# Reading a nanobody interface, one substitution at a time

The target is the blue light sensor protein from the Stenotrophomonas maltophilia group, a bacterial protein that responds to blue light; the sequence below may be one domain of it. The binder is a nanobody, a single antibody domain that grips mainly with three loops, CDR1, CDR2 and CDR3. Structures and changes in binding alike are computed here; nothing has been measured.

Target sequence: MPLHVLVYCSQAIPGLTFDQIDDLAKDAAAHNAIAGVTGVLLTDGKRSLQYLEGPEEGLALAYSRIINATSHLGVIELGRSEGGPRRFPYWSMRW

Starting nanobody: DVQLQASGGGSVQAGGSLRLSCVASQNNIFIFYAGWYRQVPGSQRERVALIWGTSIKYAGSVEGRFTISRDNAKNSIYLQMNNLKPEDSAVYYCRAINGNDYWGQGTQVTVSS

Predicted structure:
């Protein structure tokens, strides 16, 4: 199936600790690995930008978890595409 | 604990119509990714129709004949199947993805010539 891409930004809720952010990232990495989703989350602890790539169903799982999460606000989808190459071997968070 | 209940299947003559319904036991289950799939025994389950975001997609074999729709107030999706053919005979399953991957139990459609 063709590779799909989704990019969004969001804002973290106030008061998240580094340990809480780290736990969220580990949980996301585990779910994304199972769903065939790779990409990168860039964050400064207040705002986040995420690039996701994978099969359509995997992206739907990942993005619905993102939309439903209580750890951030103001999720804004910046774009979608399909048909491109896989750019990341793994999902990771970058500070 | 989310359940999807599919219904509306049955037997029809070729050229006939059926409308399938799928009801979710909780609100907001179909708002992200909702679709209909079908499976003939011995084959892989195939997607026939999908709503994801603002995008609606159909399998080539059913395009022009089937229409997927969604009613969020009733927690339901539907599949209107027109001009049915014997090769449309299958068990039809509804699917939703919202945080988790949910499947209905299926409803049998049988189209006789």

Residues are numbered straight along each chain, not by an antibody scheme.

## How the starting design sits

The nanobody lies against a target helix running from Glu56 to Asn68, with strand residues such as Arg80 at its edge. One end of this surface is acidic, at Glu56 and Glu57; Ala60, Leu61 and Ile67 offer greasy patches; Ser64, Arg65 and Asn68 are polar.

In the starting model, the binder's Arg47 (framework) and Lys57 (CDR2) form salt bridges with Glu56, and Trp52 (CDR2) covers Glu56, Leu59, Ala60 and Arg80. From CDR1, Phe32 rests on Ser64 and Ile67, while Tyr33 hydrogen-bonds to Glu57 and leans on Ala60. From CDR3, Ile97 nestles against Glu57, Ala60 and Leu61, Asn98 hydrogen-bonds to Asn68, and the backbone of Gly99 hydrogen-bonds to Ser64 and Arg65.

This design is the first template. Each variant is compared with the current template and replaces it only if predicted to bind better.

## CDR1 and CDR3 along the helix

Q: Does arginine in place of Tyr33, in CDR1, raise binding?

A: It doesn't; predicted binding falls sharply, and the template stays. Tyr33 hydrogen-bonds to the target's Glu57 and rests on Ala60, whereas the model finds no reliable placement for Arg33. Positive charge might seem welcome beside glutamates, so the likelier problem is the loss of the aromatic ring.

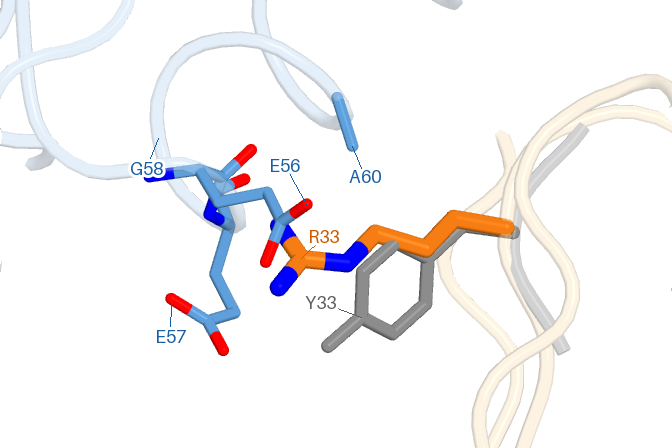
Arginine in place of Tyr33, laid onto the earlier design's pose, with the old side chain gray, the new one orange and target residues Glu56, Glu57, Gly58 and Ala60 blue. Only one of the repeated predictions is pictured each time, with dashes for its possible hydrogen bonds; the text goes by what most predictions agree on, which may be fewer bonds.

Q: Is threonine in place of Asp101, late in CDR3, positive, negative or null for affinity?

A: Null, most likely, so the template is unchanged. Asp101 only grazes the target's Leu61, and Thr101 makes no lasting contact. The binder's Tyr37 gains a hydrogen bond to Glu57, with no predicted benefit overall. Presumably little is lost because little was there.

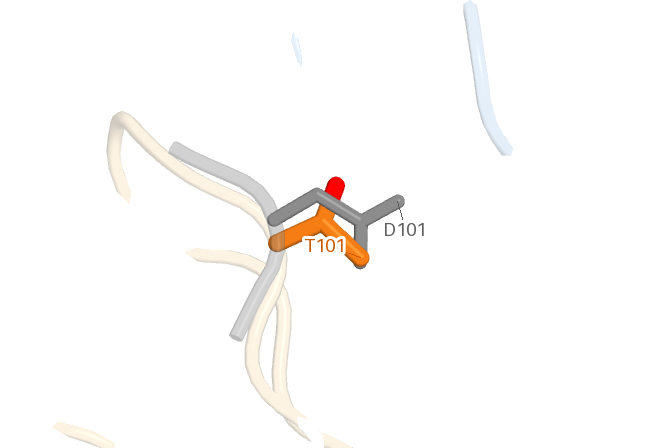
Threonine in place of Asp101, with no target residue close enough to be drawn.

Q: Does aspartate in place of Asn98, in CDR3, make the binder–target association less stable?

A: Yes, much less stable by prediction, and the template holds. Asn98 hydrogen-bonds to the target's Asn68; Asp98 has no dependable modelled position. The two side chains are nearly the same size, so the likely culprit is the exchange of a neutral amide for a negative charge.

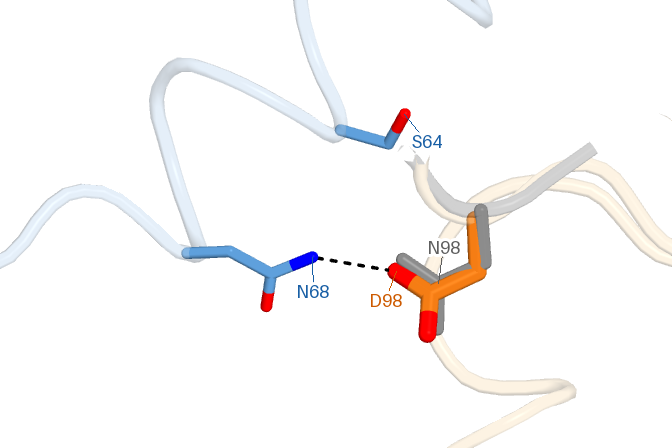
Aspartate in place of Asn98, near target residues Ser64 and Asn68.

Q: Do histidine in place of Phe32 (CDR1), tyrosine in place of Leu50 (beside CDR2) and methionine in place of Asn98 (CDR3) together raise binding?

A: They don't; the computed drop is large, and the template remains. Phe32 covers the target's Ser64 and Ile67, Leu50 just brushes Glu56, and Asn98 bonds to Asn68. None of the replacements is placed with confidence. Methionine cannot replace the amide's hydrogen bond, which may contribute, but this variant cannot divide the blame.

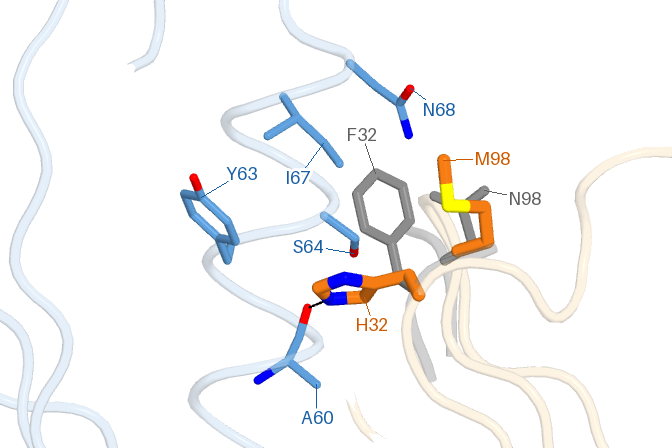
Histidine in place of Phe32 and methionine in place of Asn98, near target residues Ala60, Tyr63, Ser64, Ile67 and Asn68.

## The CDR2 edge and the tip of CDR3

Q: How would you rate arginine in place of Gly53, in CDR2: positive, negative or null for affinity?

A: Null, most likely, and the template stays. Gly53 lightly touches the target's Arg80, while Arg53 reaches a new partner, forming a salt bridge with Glu77. The binder's Arg95 also comes to rest on Glu57. The contacts don't show why these additions bring no predicted gain.

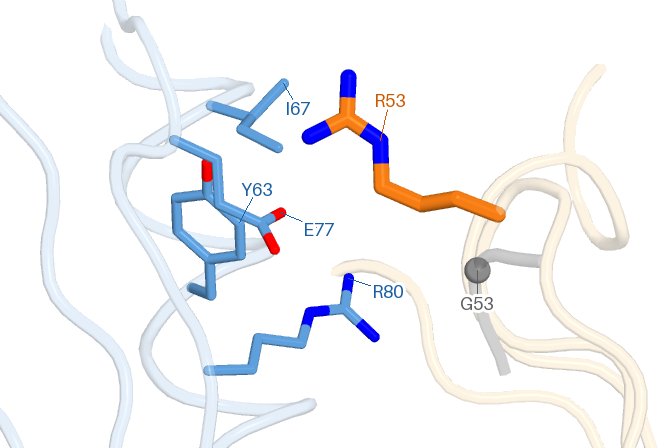
Arginine in place of Gly53, near target residues Tyr63, Ile67, Glu77 and Arg80.

Q: Does arginine in place of Asn100, in CDR3, make the association less stable?

A: No, modelled stability is about the same, so the template is kept. Asn100 lightly meets the target's Leu61 and Arg65; Arg100 keeps only the slight touch on Leu61. Its positive charge probably finds no welcome near Arg65, but the contact given up was minor.

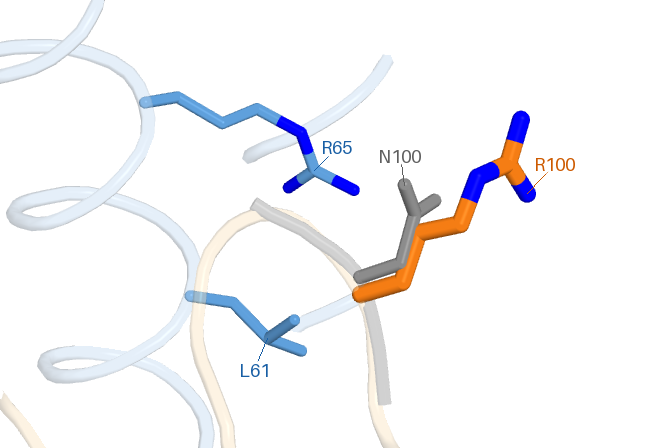
Arginine in place of Asn100, near target residues Leu61 and Arg65.

Q: Do proline in place of Gly53 (CDR2), phenylalanine in place of Ile97 (CDR3) and threonine in place of Asp101 (CDR3) together raise binding?

A: They don't; binding is predicted to fall far, leaving the template in place. Gly53 and Asp101 have only faint contacts, but Ile97 sits against the target's Glu57, Ala60 and Leu61. No replacement has a trustworthy position. Threonine at 101 was neutral alone, so suspicion falls on Pro53, Phe97 or the combination.

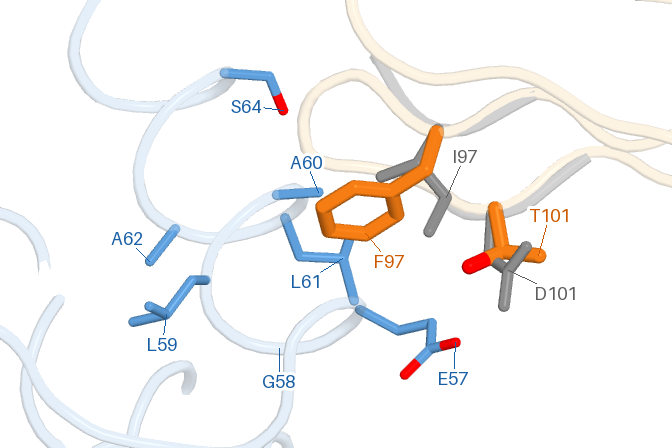
Phenylalanine in place of Ile97 and threonine in place of Asp101, laid onto the earlier design's pose near target residues Glu57, Leu59, Ala60, Leu61 and Ser64.

## CDR1 and its CDR2 neighbours

Q: Is valine in place of Phe32, in CDR1, positive, negative or null for affinity?

A: Positive, most likely, and this variant becomes the new template. Val32 rests on the same target residues as Phe32, Ser64 and Ile67. Tyr33 gives up its hydrogen bond to Glu57 but is now modelled bonding to Glu56. A smaller greasy side chain may simply suit this spot better.

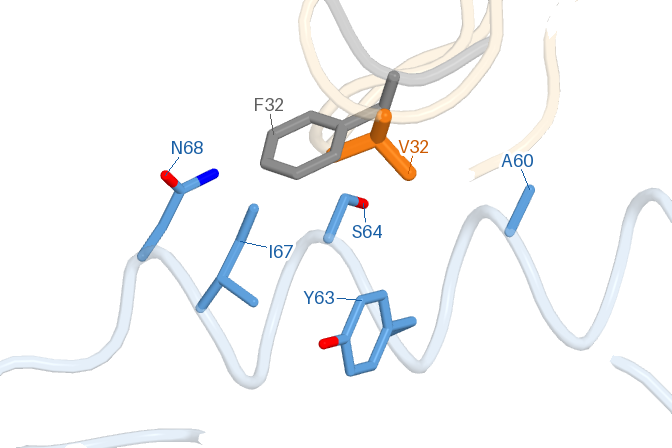
Valine in place of Phe32, near target residues Ala60, Tyr63, Ser64, Ile67 and Asn68.

Q: Do phenylalanine in place of Tyr33 (CDR1), asparagine in place of Ser55 (CDR2) and serine in place of Lys57 (CDR2) make the association less stable?

A: Yes, it is expected to be less stable, so the template stands. Phe33 still lies on the target's Glu56, Glu57 and Ala60 but loses tyrosine's hydrogen bond to Glu56. Ser57 gives up lysine's salt bridges with Glu56 and Glu82, and Asn55 drops a faint touch on Arg80. Arg47 shifts its salt bridge from Glu56 to Glu57. Lost polar and charged partners plausibly explain the decline, though their shares are unknown.

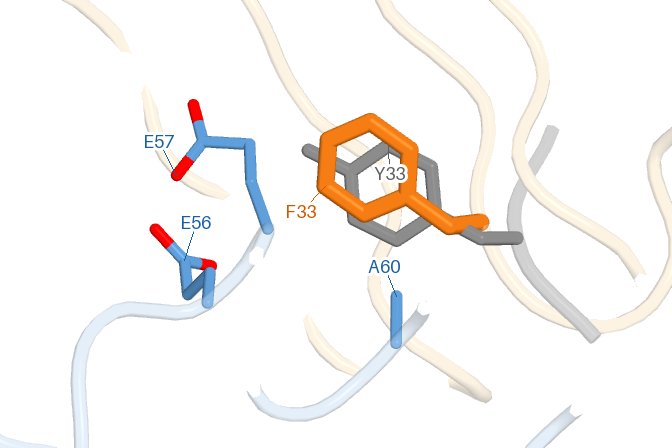
Phenylalanine in place of Tyr33, near target residues Glu56, Glu57 and Ala60.

Q: Do threonine in place of Ile31 (CDR1), valine in place of Thr54 (CDR2) and aspartate in place of Ile97 (CDR3) together raise binding?

A: They don't; they lower it greatly in the prediction, and the template is retained. Ile31 touches the target's Ile67, Thr54 skims Arg80, and Ile97 fills its place against Glu57, Ala60 and Leu61. All three replacements lack a reliable pose. A negative charge at 97, beside Glu57, is a reasonable suspect, not an isolated cause.

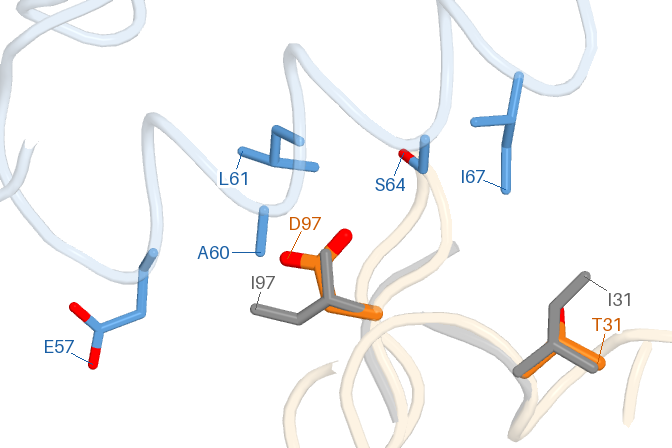
Aspartate in place of Ile97 and threonine in place of Ile31, laid onto the earlier design's pose near target residues Glu57, Ala60, Leu61, Ser64 and Ile67.

## Position 101 and the acidic end

Q: How would you rate tyrosine in place of Asp101, in CDR3: positive, negative or null?

A: Positive, most likely, making this variant the new template. Asp101 has no steady partner here, whereas Tyr101 settles on the target's Glu57 and Leu61. The binder's Tyr33 and Tyr37 both gain hydrogen bonds to Glu57, while Val32 lets go of Ile67. Threonine also removed the negative charge here without benefit, so the aromatic ring is the likelier source of the gain.

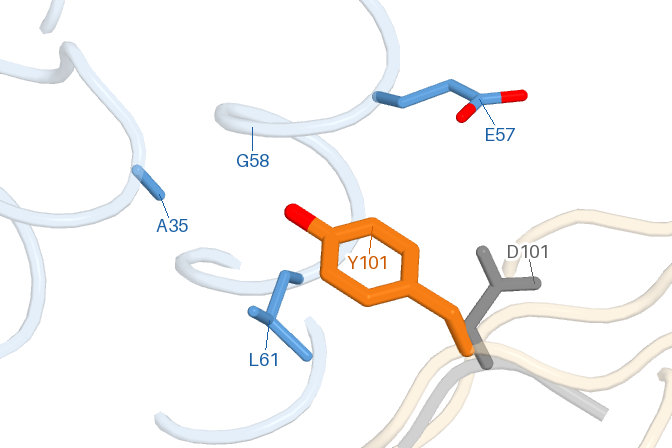
Tyrosine in place of Asp101, near target residues Ala35, Glu57, Gly58 and Leu61.

Q: Does glutamine in place of Tyr101 make the association less stable?

A: Yes, less stable according to the model, so the template keeps its tyrosine. Gln101 only skims Glu57 and Leu61, where Tyr101 lies firmly on both. The hydrogen bonds from Tyr33 and Tyr37 to Glu57 vanish too. Glutamine is polar and has no ring, which probably makes it a poorer cover for Leu61.

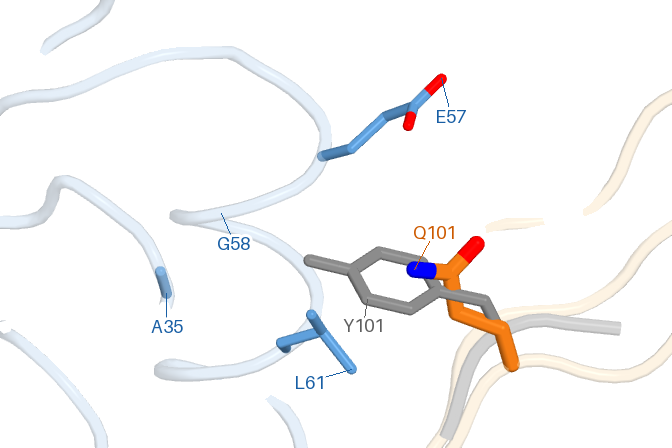
Glutamine in place of Tyr101, near target residues Ala35, Glu57, Gly58 and Leu61.

Q: Do arginine in place of Tyr33 (CDR1), histidine in place of Arg95 (CDR3) and serine in place of Ile97 (CDR3) together raise binding?

A: They don't; a large loss is predicted, and the template is untouched. Tyr33 bonds to the target's Glu56 and Glu57, Arg95 forms a salt bridge with Glu57, and Ile97 covers Glu57, Ala60 and Leu61. None of the new side chains can be placed confidently. Arg33 alone was harmful in an earlier template and may be enough here, but the other two remain unseparated.

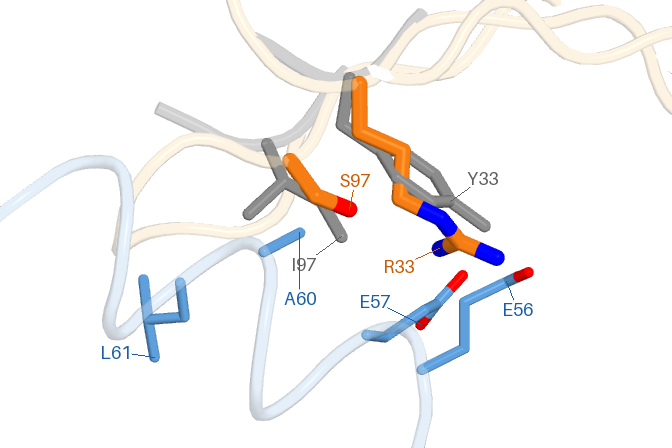
Arginine in place of Tyr33 and serine in place of Ile97, laid onto the earlier design's pose near target residues Glu56, Glu57, Ala60 and Leu61.

## The middle of CDR3

Q: Is leucine in place of Asn98 positive, negative or null for affinity?

A: Negative, most likely, and the template stays. Leu98 rests on the target's Ser64 but loses the hydrogen bond to Asn68. Val32 regains Ile67, while Tyr33 loses its bond to Glu56. A greasy side chain cannot make the polar contact that asparagine does, the probable reason for the decline.

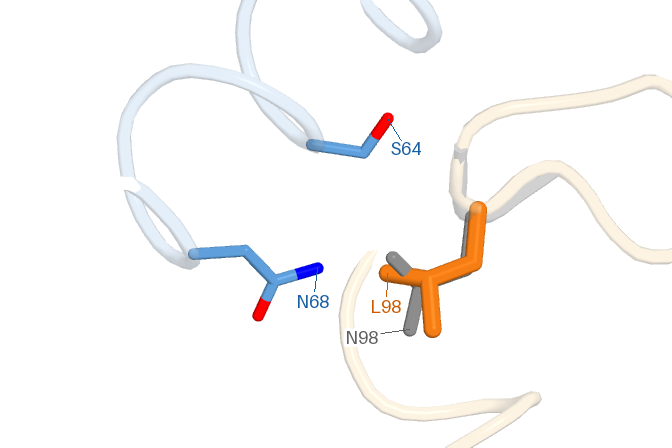
Leucine in place of Asn98, near target residues Ser64 and Asn68.

Q: Does aspartate in place of Gly99 make the association less stable?

A: Yes, the prediction is a less stable association, so glycine remains in the template. The backbone of Gly99 hydrogen-bonds to the target's Ser64; with Asp99 that bond disappears, leaving a faint touch on Leu61. Val32 does regain Ile67. Losing the backbone bond is the likeliest explanation.

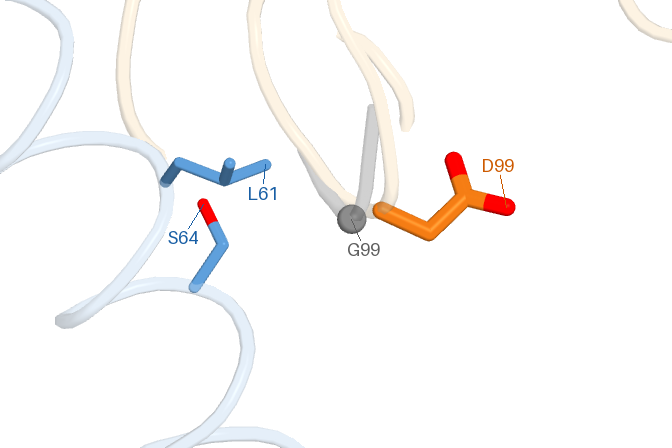
Aspartate in place of Gly99, near target residues Leu61 and Ser64.

Q: Does tryptophan in place of Ile97 raise binding?

A: It doesn't; it lowers computed binding by a wide margin, and the template holds. Ile97 fits against Glu57, Ala60 and Leu61, but Trp97 has no credible modelled position. Tryptophan is greasy too, so its much greater bulk is the likely trouble.

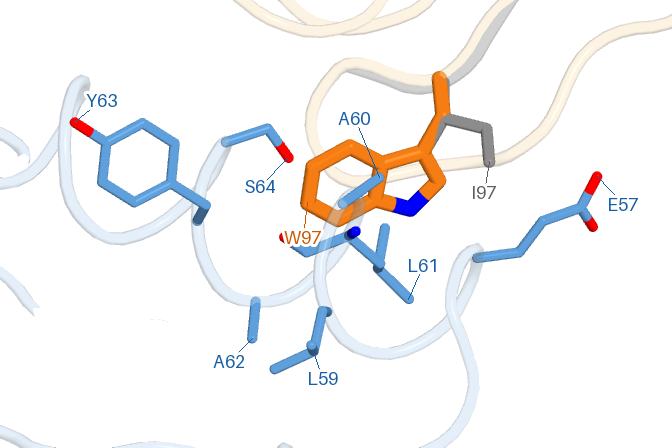
Tryptophan in place of Ile97, laid onto the earlier design's pose near target residues Glu57, Leu59, Ala60, Leu61, Tyr63 and Ser64.

## CDR2 and the far end of the helix

Q: How would you rate arginine in place of Leu50 (beside CDR2), aspartate in place of Trp52 (CDR2) and threonine in place of Tyr101 (CDR3), taken together?

A: Negative, most likely, and severely so; the template is unchanged. Trp52 spreads over the target's Glu56, Leu59, Ala60, Tyr63 and Arg80, and its backbone hydrogen-bonds to Arg80. Tyr101 covers Glu57 and Leu61, while Leu50 barely meets Glu56. No replacement is confidently placed. Giving up two large aromatic side chains probably matters, but the shares can't be separated.

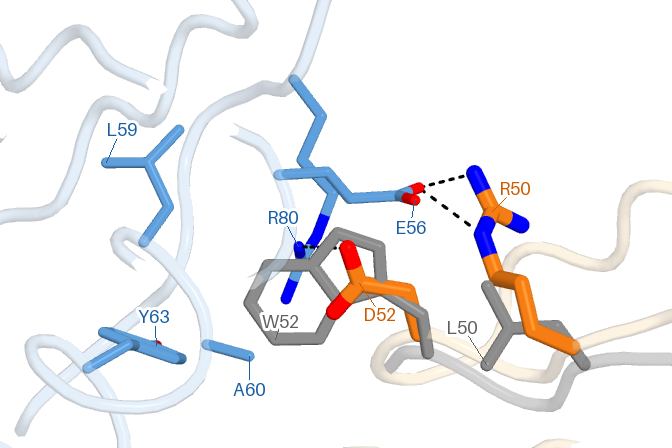
Aspartate in place of Trp52 and arginine in place of Leu50, near target residues Glu56, Leu59, Ala60, Tyr63 and Arg80.

Q: Do asparagine in place of Ile31 (CDR1), leucine in place of Val32 (CDR1) and glutamate in place of Gly99 (CDR3) make the association less stable?

A: No, it is predicted to become more stable, and the variant becomes the template. Position 31 has no steady contact before or after. Leu32 covers the target's Tyr63, Ser64 and Ile67, where Val32 held only Ser64. Glu99 keeps the backbone bond to Ser64, adds one to Arg65, and also hydrogen-bonds to Asn68. Its charge plausibly suits Arg65, but the gain belongs to the set.

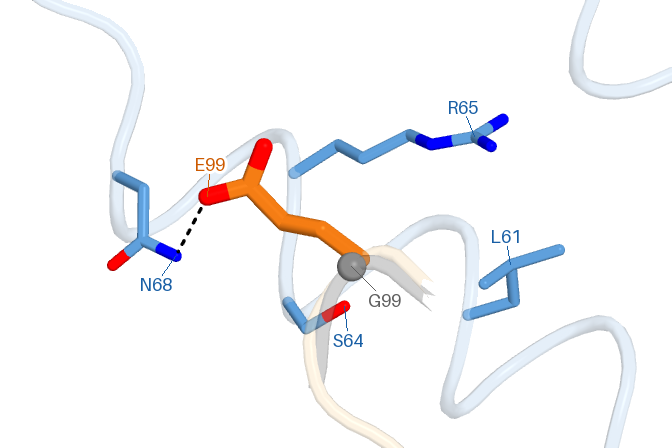
Glutamate in place of Gly99, near target residues Leu61, Ser64, Arg65 and Asn68.

## What this target wants from a binder

The last template is the overall best, with a large predicted improvement over the start. It carries Asn31, Leu32, Glu99 and Tyr101.

Final nanobody: DVQLQASGGGSVQAGGSLRLSCVASQNNIFNLYAGWYRQVPGSQRERVALIWGTSIKYAGSVEGRFTISRDNAKNSIYLQMNNLKPEDSAVYYCRAINENYYWGQGTQVTVSS

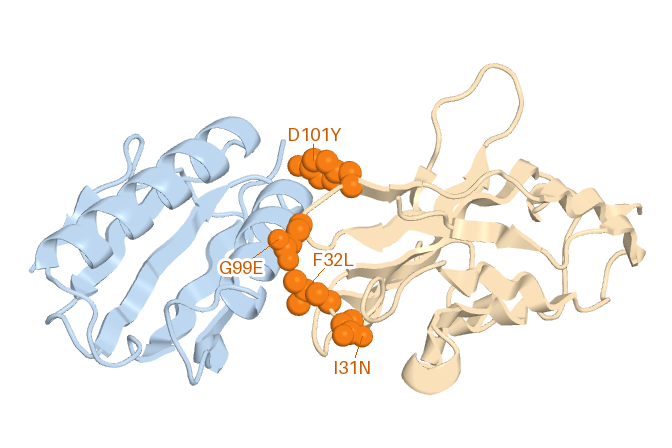
The whole final complex, with the target pale blue, the binder pale orange and the side chains that differ from the start shown as orange spheres.

At the acidic end, the predictions favor tyrosine at 33: arginine is harmful alone, and phenylalanine accompanies a decline in a mixed variant. Arg47, Lys57 and Arg95 supply positive charge to Glu56 and Glu57, with Lys57 also reaching Glu82. Keeping them is sensible, though none was tested alone. Tyrosine at 101 is favored over aspartate and glutamine.

Over the greasy middle, position 97 wants isoleucine. Tryptophan fails there alone, and phenylalanine, aspartate and serine appear only in failing combinations. Trp52 is a broad anchor worth keeping, though its replacement was never isolated. At 32, a compact greasy side chain is favored: valine improves on phenylalanine, and leucine belongs to a successful set.

Toward Asn68, position 98 wants asparagine; both aspartate and leucine weaken predicted binding. At 99, preserve the backbone bond to Ser64. Glutamate keeps it in a successful set, while aspartate loses it, so negative charge alone does not decide the result. Arginine at 53 or 100 makes little predicted difference. Above all, avoid trading a well-fitted contact for bulk or charge without a clear partner.